# Fitting a nanobody to a helical site on a Cellulophaga protein

The target is a PH domain-containing protein from Cellulophaga, and the sequence used here may represent just one of its domains.

Target sequence: MNTKLFYNHEEDRSIMMKKDKEELRNWISNLEFIAEELGYLIEIESRIANQKTIKQELHNLQKENAEMVVEMRRYNNTTLGNLECDTVECDAFYLENHERKRNEYLAHIRKYRKTKTKTFSLILLKTA

The binder is a nanobody of 112 residues, numbered sequentially along the chain rather than by an antibody scheme.

Starting binder: EVQLVESGGGLVQAGGSLRLSCVASGINYKLYAVAWYRQPPGNERDWVATIGDKLIKYADSVKGRFTVSRDNAKNTLYLQMNSLEPEDTATYYCWDMDRNIWGQGTLVTVSS

In silico complex, binder last:
């Protein structure tokens, strides 16, 4: 559901942008951590489990994560720092686009957590 | 490098129709929220219409006459302009809101 701005448009927009910029900074930080953690997971999987299916899932996540880091950094540097449209209608489209990016981020995080759990489970089985 | 290229402009008589295209080029580039603007000769750019993921909005001056649409397979945005009036004469631009990128524009001339 999209949120519309009705009141003090200029002040409300400034607050929205500040909150979104901090949220985006946190997303980028988490994605960078995931990149580091994926490097370890891929190596551990190769040494202990060596399962083709999990190996492919981890590499697909590594690629997806790298692409998302690039996109989120671009978004942080271009849109959040220099939004040229300042009407109420323009804010609605900004909010819709930001929500879409949030949903893509959250879906990626859920996929990563699921694959990480599968990897740990397989490692535990192999080391038992 | 991402570029937006508009096409489909030209000379048309009042009451006529034109369909403008905005094509995005670039590796792994997908259009999201895109707006059409127009700049009449000697005037500032005016907003025409915006299409996002689910939202579509039109300026009052074009509502009912213009329609925006998207073809995701071709990564192309369209502006269908019907019942054209001389006041619609302008250079039409597409703008990617997410990337803050403008196209070079396509000229539409509506003669009386």
């Amino acid at each position: 559901m999209n949120t519309k701005l009705f009141y003090n448009h200029e002040e409300d927009r400034s607050i929205m942008m500040k909150k979104d910029k901090e949220e985006l900074r946190n997303w980028i930080s988490n994605l960078e951590f995931i990149a580091e953690e994926l490097g370890y997971l891929i190596e551990i999987e190769s040494r202990i489990a060596n399962q083709k299916t999990i190996k492919q899932e981890l590499h697909n996540l590594q690629k997806e994560n790298a692409e998302m880091v690039v996109e989120m950094r671009r978004y942080n540097n271009t849109t959040l720092g220099n939004l040229e449209c300042d009407t109420v209608e323009c804010d609605a489209f900004y909010l819709e686009n930001h929500e879409r990016k949030r949903n893509e981020y959250l879906a990626h995080i859920r996929k990563y957590r699921k694959t990480k759990t599968k990897t740990f489970s397989l490692i535990l089985l192999k080391t038992a | 490098e991402v570029q937006l290229v508009e096409s489909g402009g030209g000379l048309v008589q009042a009451g006529g129709s034109l369909r403008l295209s905005c094509v995005a080029s670039g590796i792994n580039y997908k259009l999201y929220a895109v707006a059409w603007y127009r700049q009449p000769p000697g005037n500032e750019r005016d907003w025409v219409a915006t299409i996002g993921d689910k939202l579509i909005k039109y300026a009052d001056s074009v509502k009912g006459r213009f329609t925006v649409s998207r073809d995701n397979a071709k990564n192309t945005l369209y502006l269908q302009m019907n019942s054209l009036e001389p006041e619609d004469t302008a250079t039409y631009y597409c703008w990617d809101m997410d990337r803050n990128i403008w196209g070079q524009g396509t000229l539409v001339t509506v003669s009386s």

The site is helical, mixing charged target residues such as E71, R74, E96, R100 and K101 with uncharged ones such as F93, Y94 and N97. Every structure and binding outcome here is computed, and none comes from an assay. Each variant is built on the current lead, initially the starting binder, and compared with it.

## 1. T50V/G52S/K54R

In the binder's CDR2, T50 rests against target F93, G52 grazes F93 and E96, and K54 makes a backbone hydrogen bond to E96. The binder bearing T50V/G52S/K54R is predicted to underperform the current lead. It has no reliable pose, so contacts cannot show which replacement is responsible.

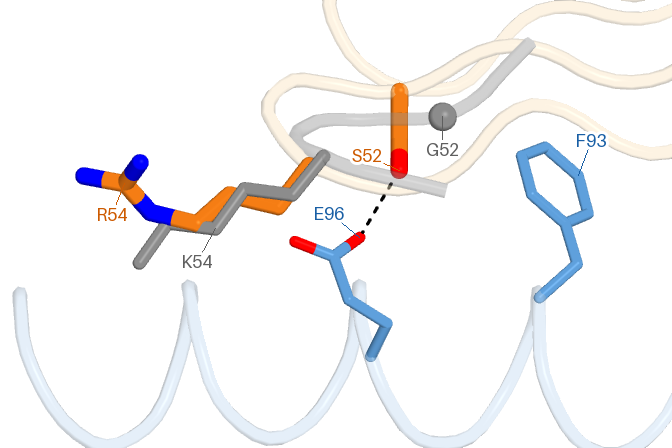
G52S and K54R near target F93 and E96, with old side chains in gray, new ones in orange and target residues in blue. Throughout, dashed lines are the polar contacts of just the one model drawn; only those that persist from model to model count as bonds in the text.

## 2. Y32R

Y32, in CDR1, lies against target R100. The complex with the Y32R variant is predicted to be far weaker. Its pose is uncertain, but trading an aromatic ring for a positive charge beside an arginine plausibly brings repulsion.

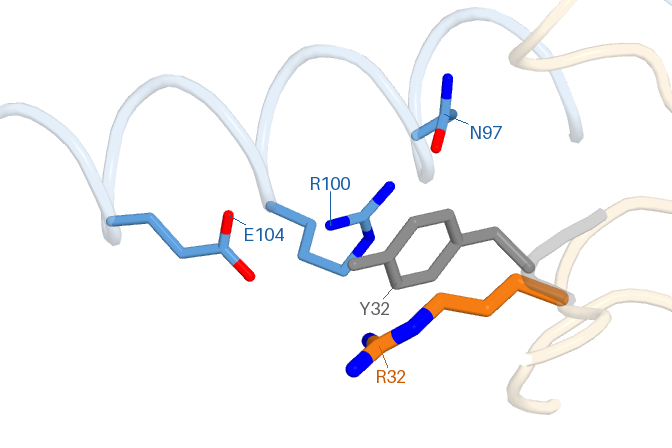
Y32R with target N97, R100 and E104.

## 3. L55V

CDR2's L55 nestles against target A92, F93 and E96, with a backbone hydrogen bond to E96. L55V yields a much looser predicted binder, with no dependable placement. Valine may be too short to cover the same surface.

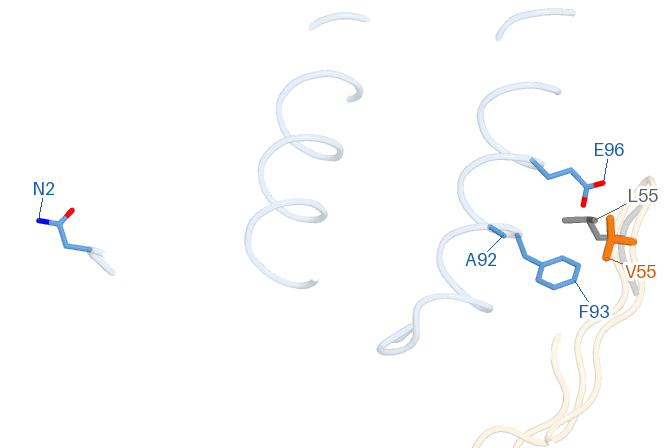
L55V with target A92, F93 and E96.

## 4. I51T/G52R/L55D

Binder I51 only brushes target F93, G52 skims F93 and E96, and L55 spans A92, F93 and E96. When I51T/G52R/L55D is modeled, the complex is strongly destabilized. No clear pose emerges, though an aspartate beside the acidic E96 is one suspect.

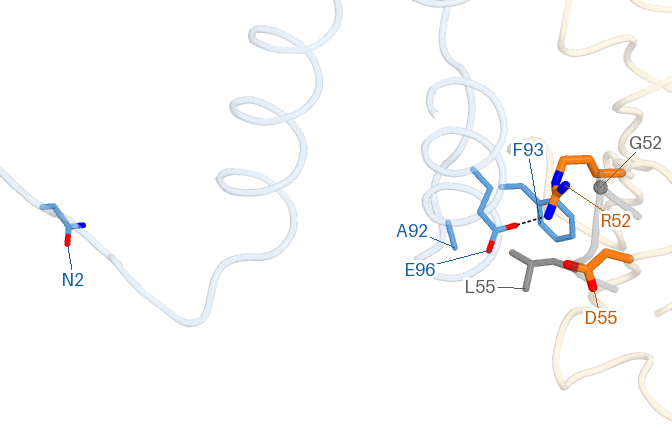
L55D and G52R with target A92, F93 and E96.

## 5. G52E/K57E/N100Y

Binder G52 and K57 both border target F93, while N100 in CDR3 hydrogen-bonds to target E84. With G52E/K57E/N100Y, the predicted hold is far looser. The binding geometry is unresolved, but two added acids in the loop facing E96 could be unwelcome.

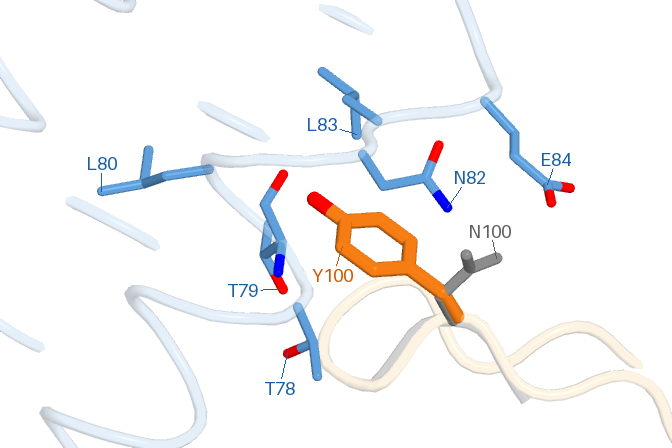
N100Y laid onto the earlier design's pose, with target N82, L83 and E84.

## 6. I51L/D53L/D98L

Binder I51 grazes target F93, and D53 contacts E96. In CDR3, D98 forms salt bridges with target R74 and K101 and hydrogen bonds with T79 and N97. The binder bearing I51L/D53L/D98L is predicted to fall far short of the current lead. There is no trustworthy pose, but leucine cannot supply D98's polar side-chain interactions, a likely cost.

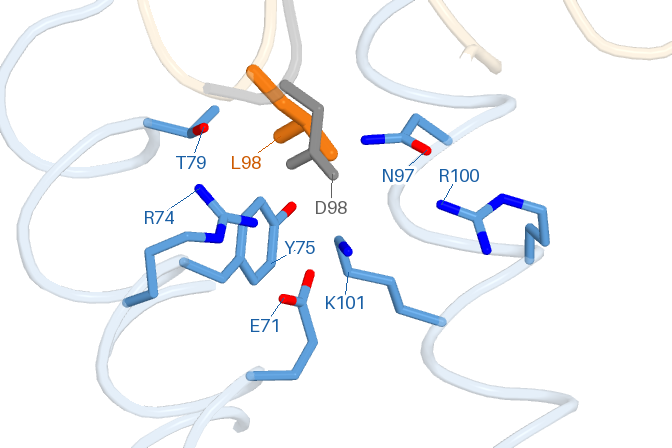
D98L laid onto the earlier design's pose, with target R74, T79, N97 and K101.

## 7. Y32N/T50I/W95N

Binder Y32, T50 and W95 lean on target R100, F93 and E84, respectively. The Y32N/T50I/W95N complex is predicted to be much less tight, and the binder finds no settled position. Losing two aromatic rings may remove useful packing.

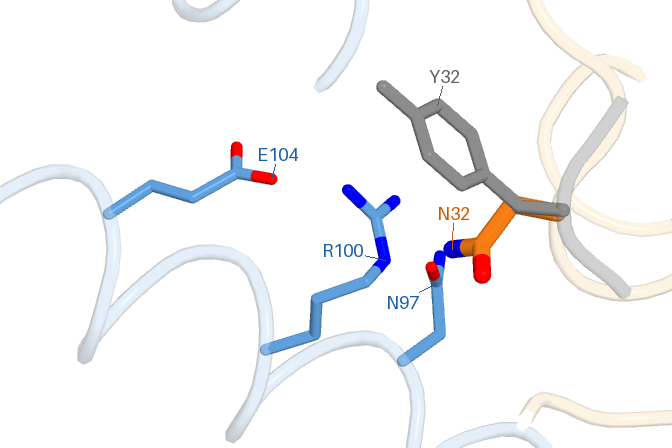
Y32N laid onto the earlier design's pose, with target N97, R100 and E104.

## 8. G52H

Binder G52 makes only glancing contact with target F93 and E96. G52H alone yields a far looser predicted binder. With no firm pose to inspect, the likeliest inference is that the loop needs glycine's small size or backbone freedom.

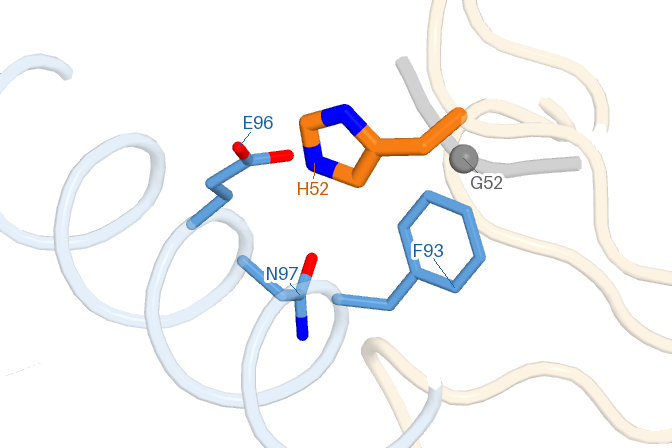
G52H with target F93, E96 and N97.

## 9. G52D/W95Y/N100R

Binder G52 sits at the edge of target F93, while W95 and N100 both touch target E84. When G52D/W95Y/N100R is modeled, the complex is destabilized.

The nanobody adopts a different pose. D52 forms a salt bridge with target R74 and a hydrogen bond with N97, but lies near the like-charged E71. Binder Y95 just reaches target N82, and binder R100 bonds to the backbone of target N77. These new contacts apparently do not make up for the original arrangement.

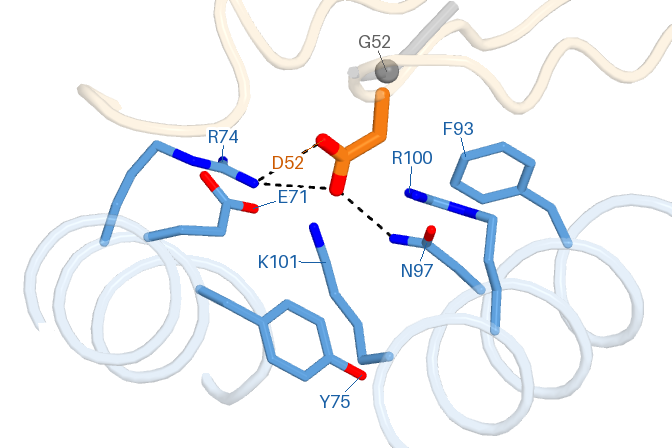
G52D with the old binder laid onto the new pose, alongside target E71, R74, F93 and N97.

## 10. I51Y/L55I/K57Q

Binder I51, L55 and K57 all meet target F93, though I51 does so only faintly. I51Y/L55I/K57Q leaves the predicted grip much looser. Three neighbors of one ring change together, and without a credible pose their effects cannot be separated.

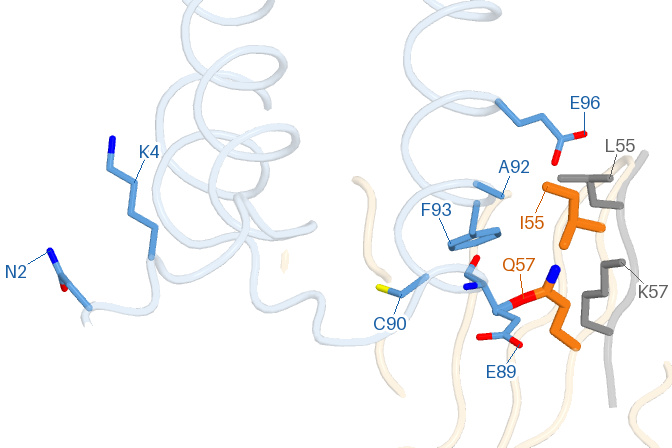
L55I and K57Q with target A92, F93 and E96.

## 11. L55Y

Binder L55 covers target A92, F93 and E96. The binder bearing L55Y is predicted to perform far below the current lead and cannot be placed reliably. Since valine also loses here, the position seems sensitive to shape, and extra bulk is no remedy.

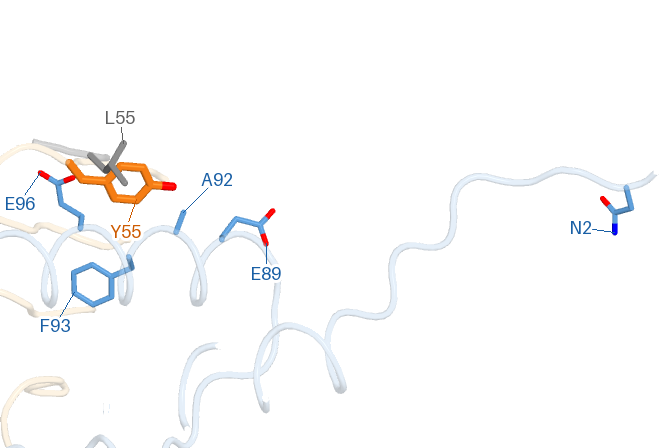
L55Y with target A92, F93 and E96.

## 12. I51G

Binder I51 has just a marginal contact with target F93. The I51G complex is predicted to be far weaker, with no well-defined pose. That contact hardly explains the loss, so isoleucine may instead support CDR2 from within the nanobody.

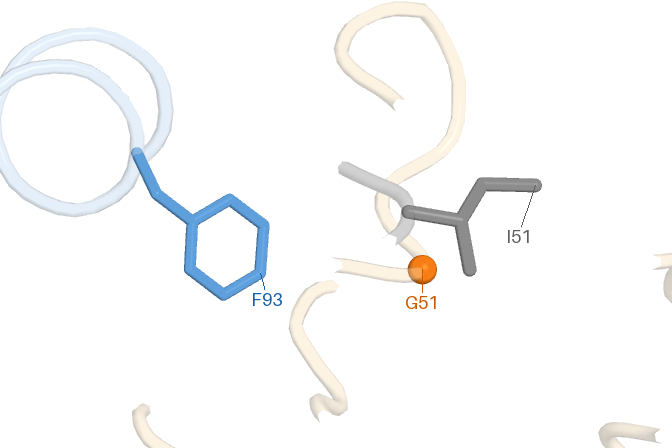
I51G beside target F93.

## 13. A33F

A33, in CDR1, has no consistent contact with the target. A33F yields a tighter predicted binder and becomes the current lead.

F33 settles against target F93, Y94 and N97, probably filling space that alanine leaves empty. The gain comes even though binder W95 and N100 lose their contacts with target E84, and binder M97 leaves F93.

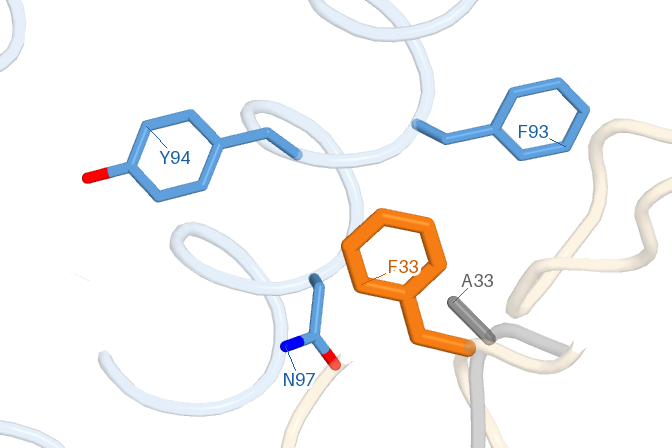
A33F with target F93, Y94 and N97.

## 14. F33S/G52S/L55Y

Binder F33 now contacts target F93, Y94 and N97, while G52 and L55 adjoin F93 and E96. When F33S/G52S/L55Y is modeled, the complex is greatly destabilized and its geometry is unclear. Serine presumably gives up the new packing, and L55Y has already lost on its own.

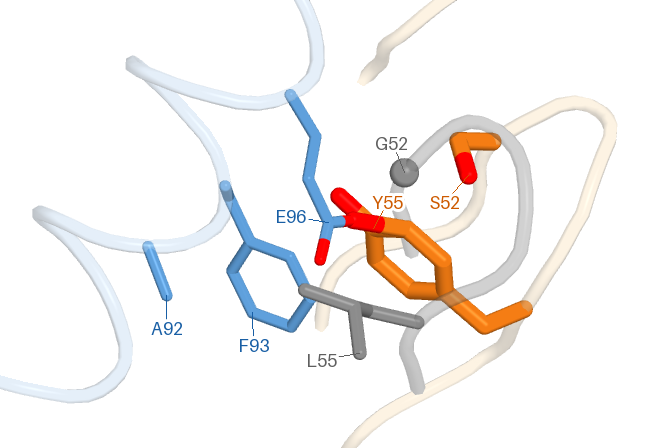
L55Y and G52S with target A92, F93 and E96.

## 15. Y32F/I51D/R99Y

Binder Y32 lies along target R100, and I51 brushes F93. CDR3's R99 forms a salt bridge with target E71 but presses against the like-charged R74. With Y32F/I51D/R99Y, the predicted hold is far looser.

F32 keeps the R100 contact, Y99 rests on R74 without the salt bridge, and D51 makes no lasting contact. Binder F33 shifts from target F93 and Y94 toward E96. A charge at the possibly structural position 51 could be the cause, though it is not tested alone.

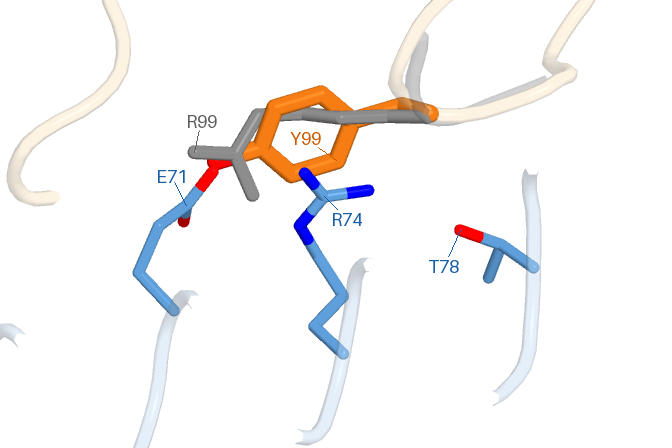
R99Y with target E71, R74 and T78.

## 16. Y32E/D53N/L55V

Binder Y32 touches target R100, while D53 and L55 both contact E96. The binder bearing Y32E/D53N/L55V is predicted to trail the current lead badly, and no convincing pose appears. L55V, costly by itself earlier, may be enough to explain this.

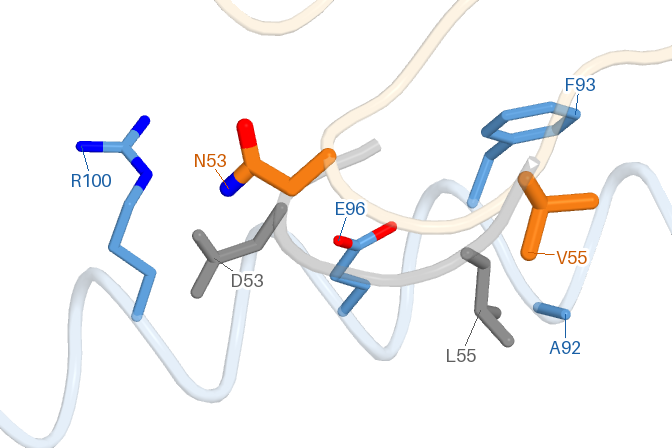
L55V and D53N with target A92, F93, E96 and R100.

## 17. F33L/K54R/L55T

Binder F33 sits against target F93, Y94 and N97, K54 has a backbone hydrogen bond to E96, and L55 covers A92, F93 and E96. The F33L/K54R/L55T complex is predicted to be tighter, making this the current lead.

L33 retains all three partners, so an aromatic ring seems unnecessary. R54 adds salt bridges to target E96 and E99. T55 gives up A92 but keeps F93 and adds a hydrogen bond to E96, which valine's side chain cannot do. Binder D53 also gains contact with target R100, binder M97 meets target Y94, and binder N100 regains its bond to E84. The added polar contacts may help, but no single replacement can take the credit.

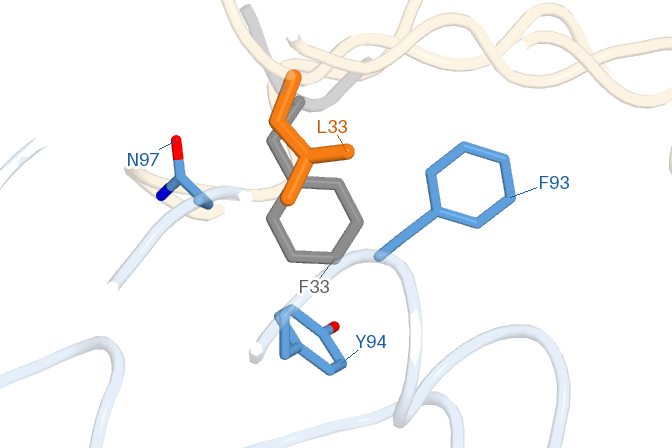
F33L with target F93, Y94 and N97.

## 18. N28I/D53S/D98I

CDR1's N28 grazes target E67, and binder D53 lies against target E96 and R100. Binder D98 now pairs with target R74, R100 and K101. N28I/D53S/D98I yields a far looser predicted binder with no reliable pose. As with leucine, a hydrophobic residue at 98 probably leaves this basic cluster without a partner.

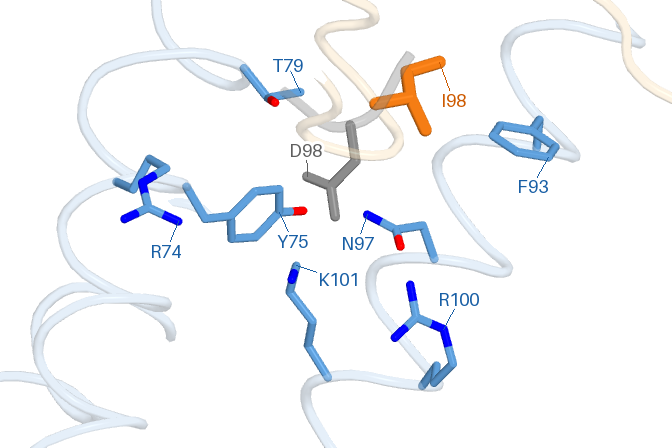
D98I with target R74, N97, R100 and K101.

## 19. T55L/R99Y/N100K

Binder T55 touches target F93 and bonds to E96, R99 pairs with E71 while crowding R74, and N100 bonds to E84. When T55L/R99Y/N100K is modeled, the complex is stabilized, and all three replacements are kept.

L55 again covers A92, F93 and E96. Y99 hydrogen-bonds to E71 and lies against R74, plausibly easing charge repulsion, while K100 bonds to target Y94. Target R100 trades its salt bridge with binder D98 for one with D53, and binder R54 loses its bridge to target E99. R99Y also appears in losing variant 15, so the predicted gain belongs to the combination.

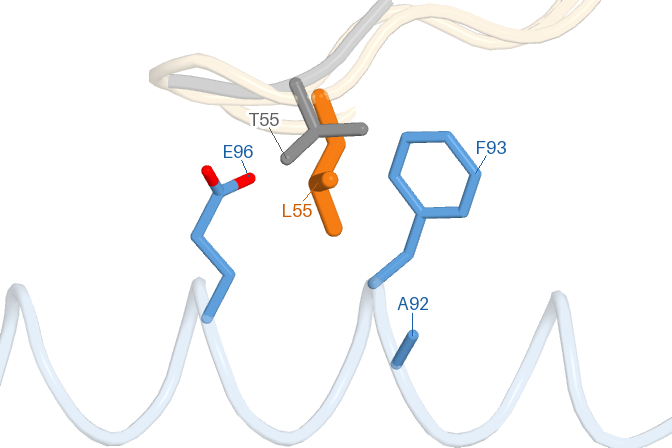
T55L with target A92, F93 and E96.

## What this target wants

The best design overall is variant 19, which differs from the start by A33L/K54R/R99Y/N100K. It is predicted to bind far better than the starting nanobody, with moderate confidence in the modeled interface.

Final binder: EVQLVESGGGLVQAGGSLRLSCVASGINYKLYLVAWYRQPPGNERDWVATIGDRLIKYADSVKGRFTVSRDNAKNTLYLQMNSLEPEDTATYYCWDMDYKIWGQGTLVTVSS

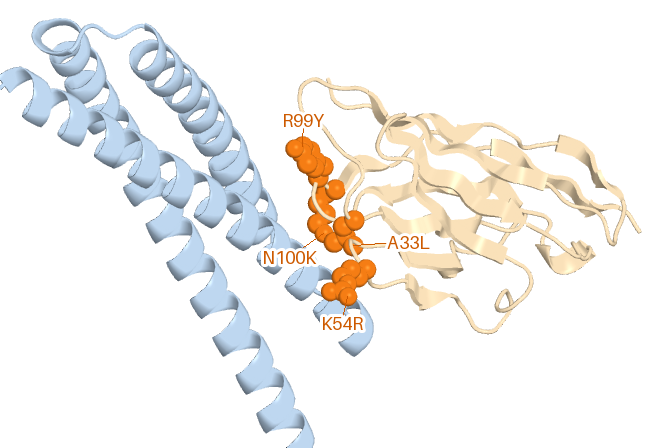
The final complex, with the target in pale blue, the binder in pale orange and side chains that differ from the start as orange spheres.

The predictions favor a substantial hydrophobic side chain at binder position 33, either phenylalanine or leucine, against target F93, Y94 and N97. Binder T50, L55 and K57 complete the cover around F93, and CDR2 holds E96 through backbone hydrogen bonds. Position 55 suits leucine, with threonine accepted in one combination.

On the charged side, they favor binder D98 facing target R74 and K101, with Y32 and D53 against target R100. Binder R54, Y99 and K100 fit the best design, although their individual contributions remain unknown.

The predictions argue against replacing binder G52 or I51, however light their contacts look, and against valine or tyrosine at 55 and arginine at 32. Hydrophobic residues at 98 also look unfavorable, though they appear only alongside other replacements.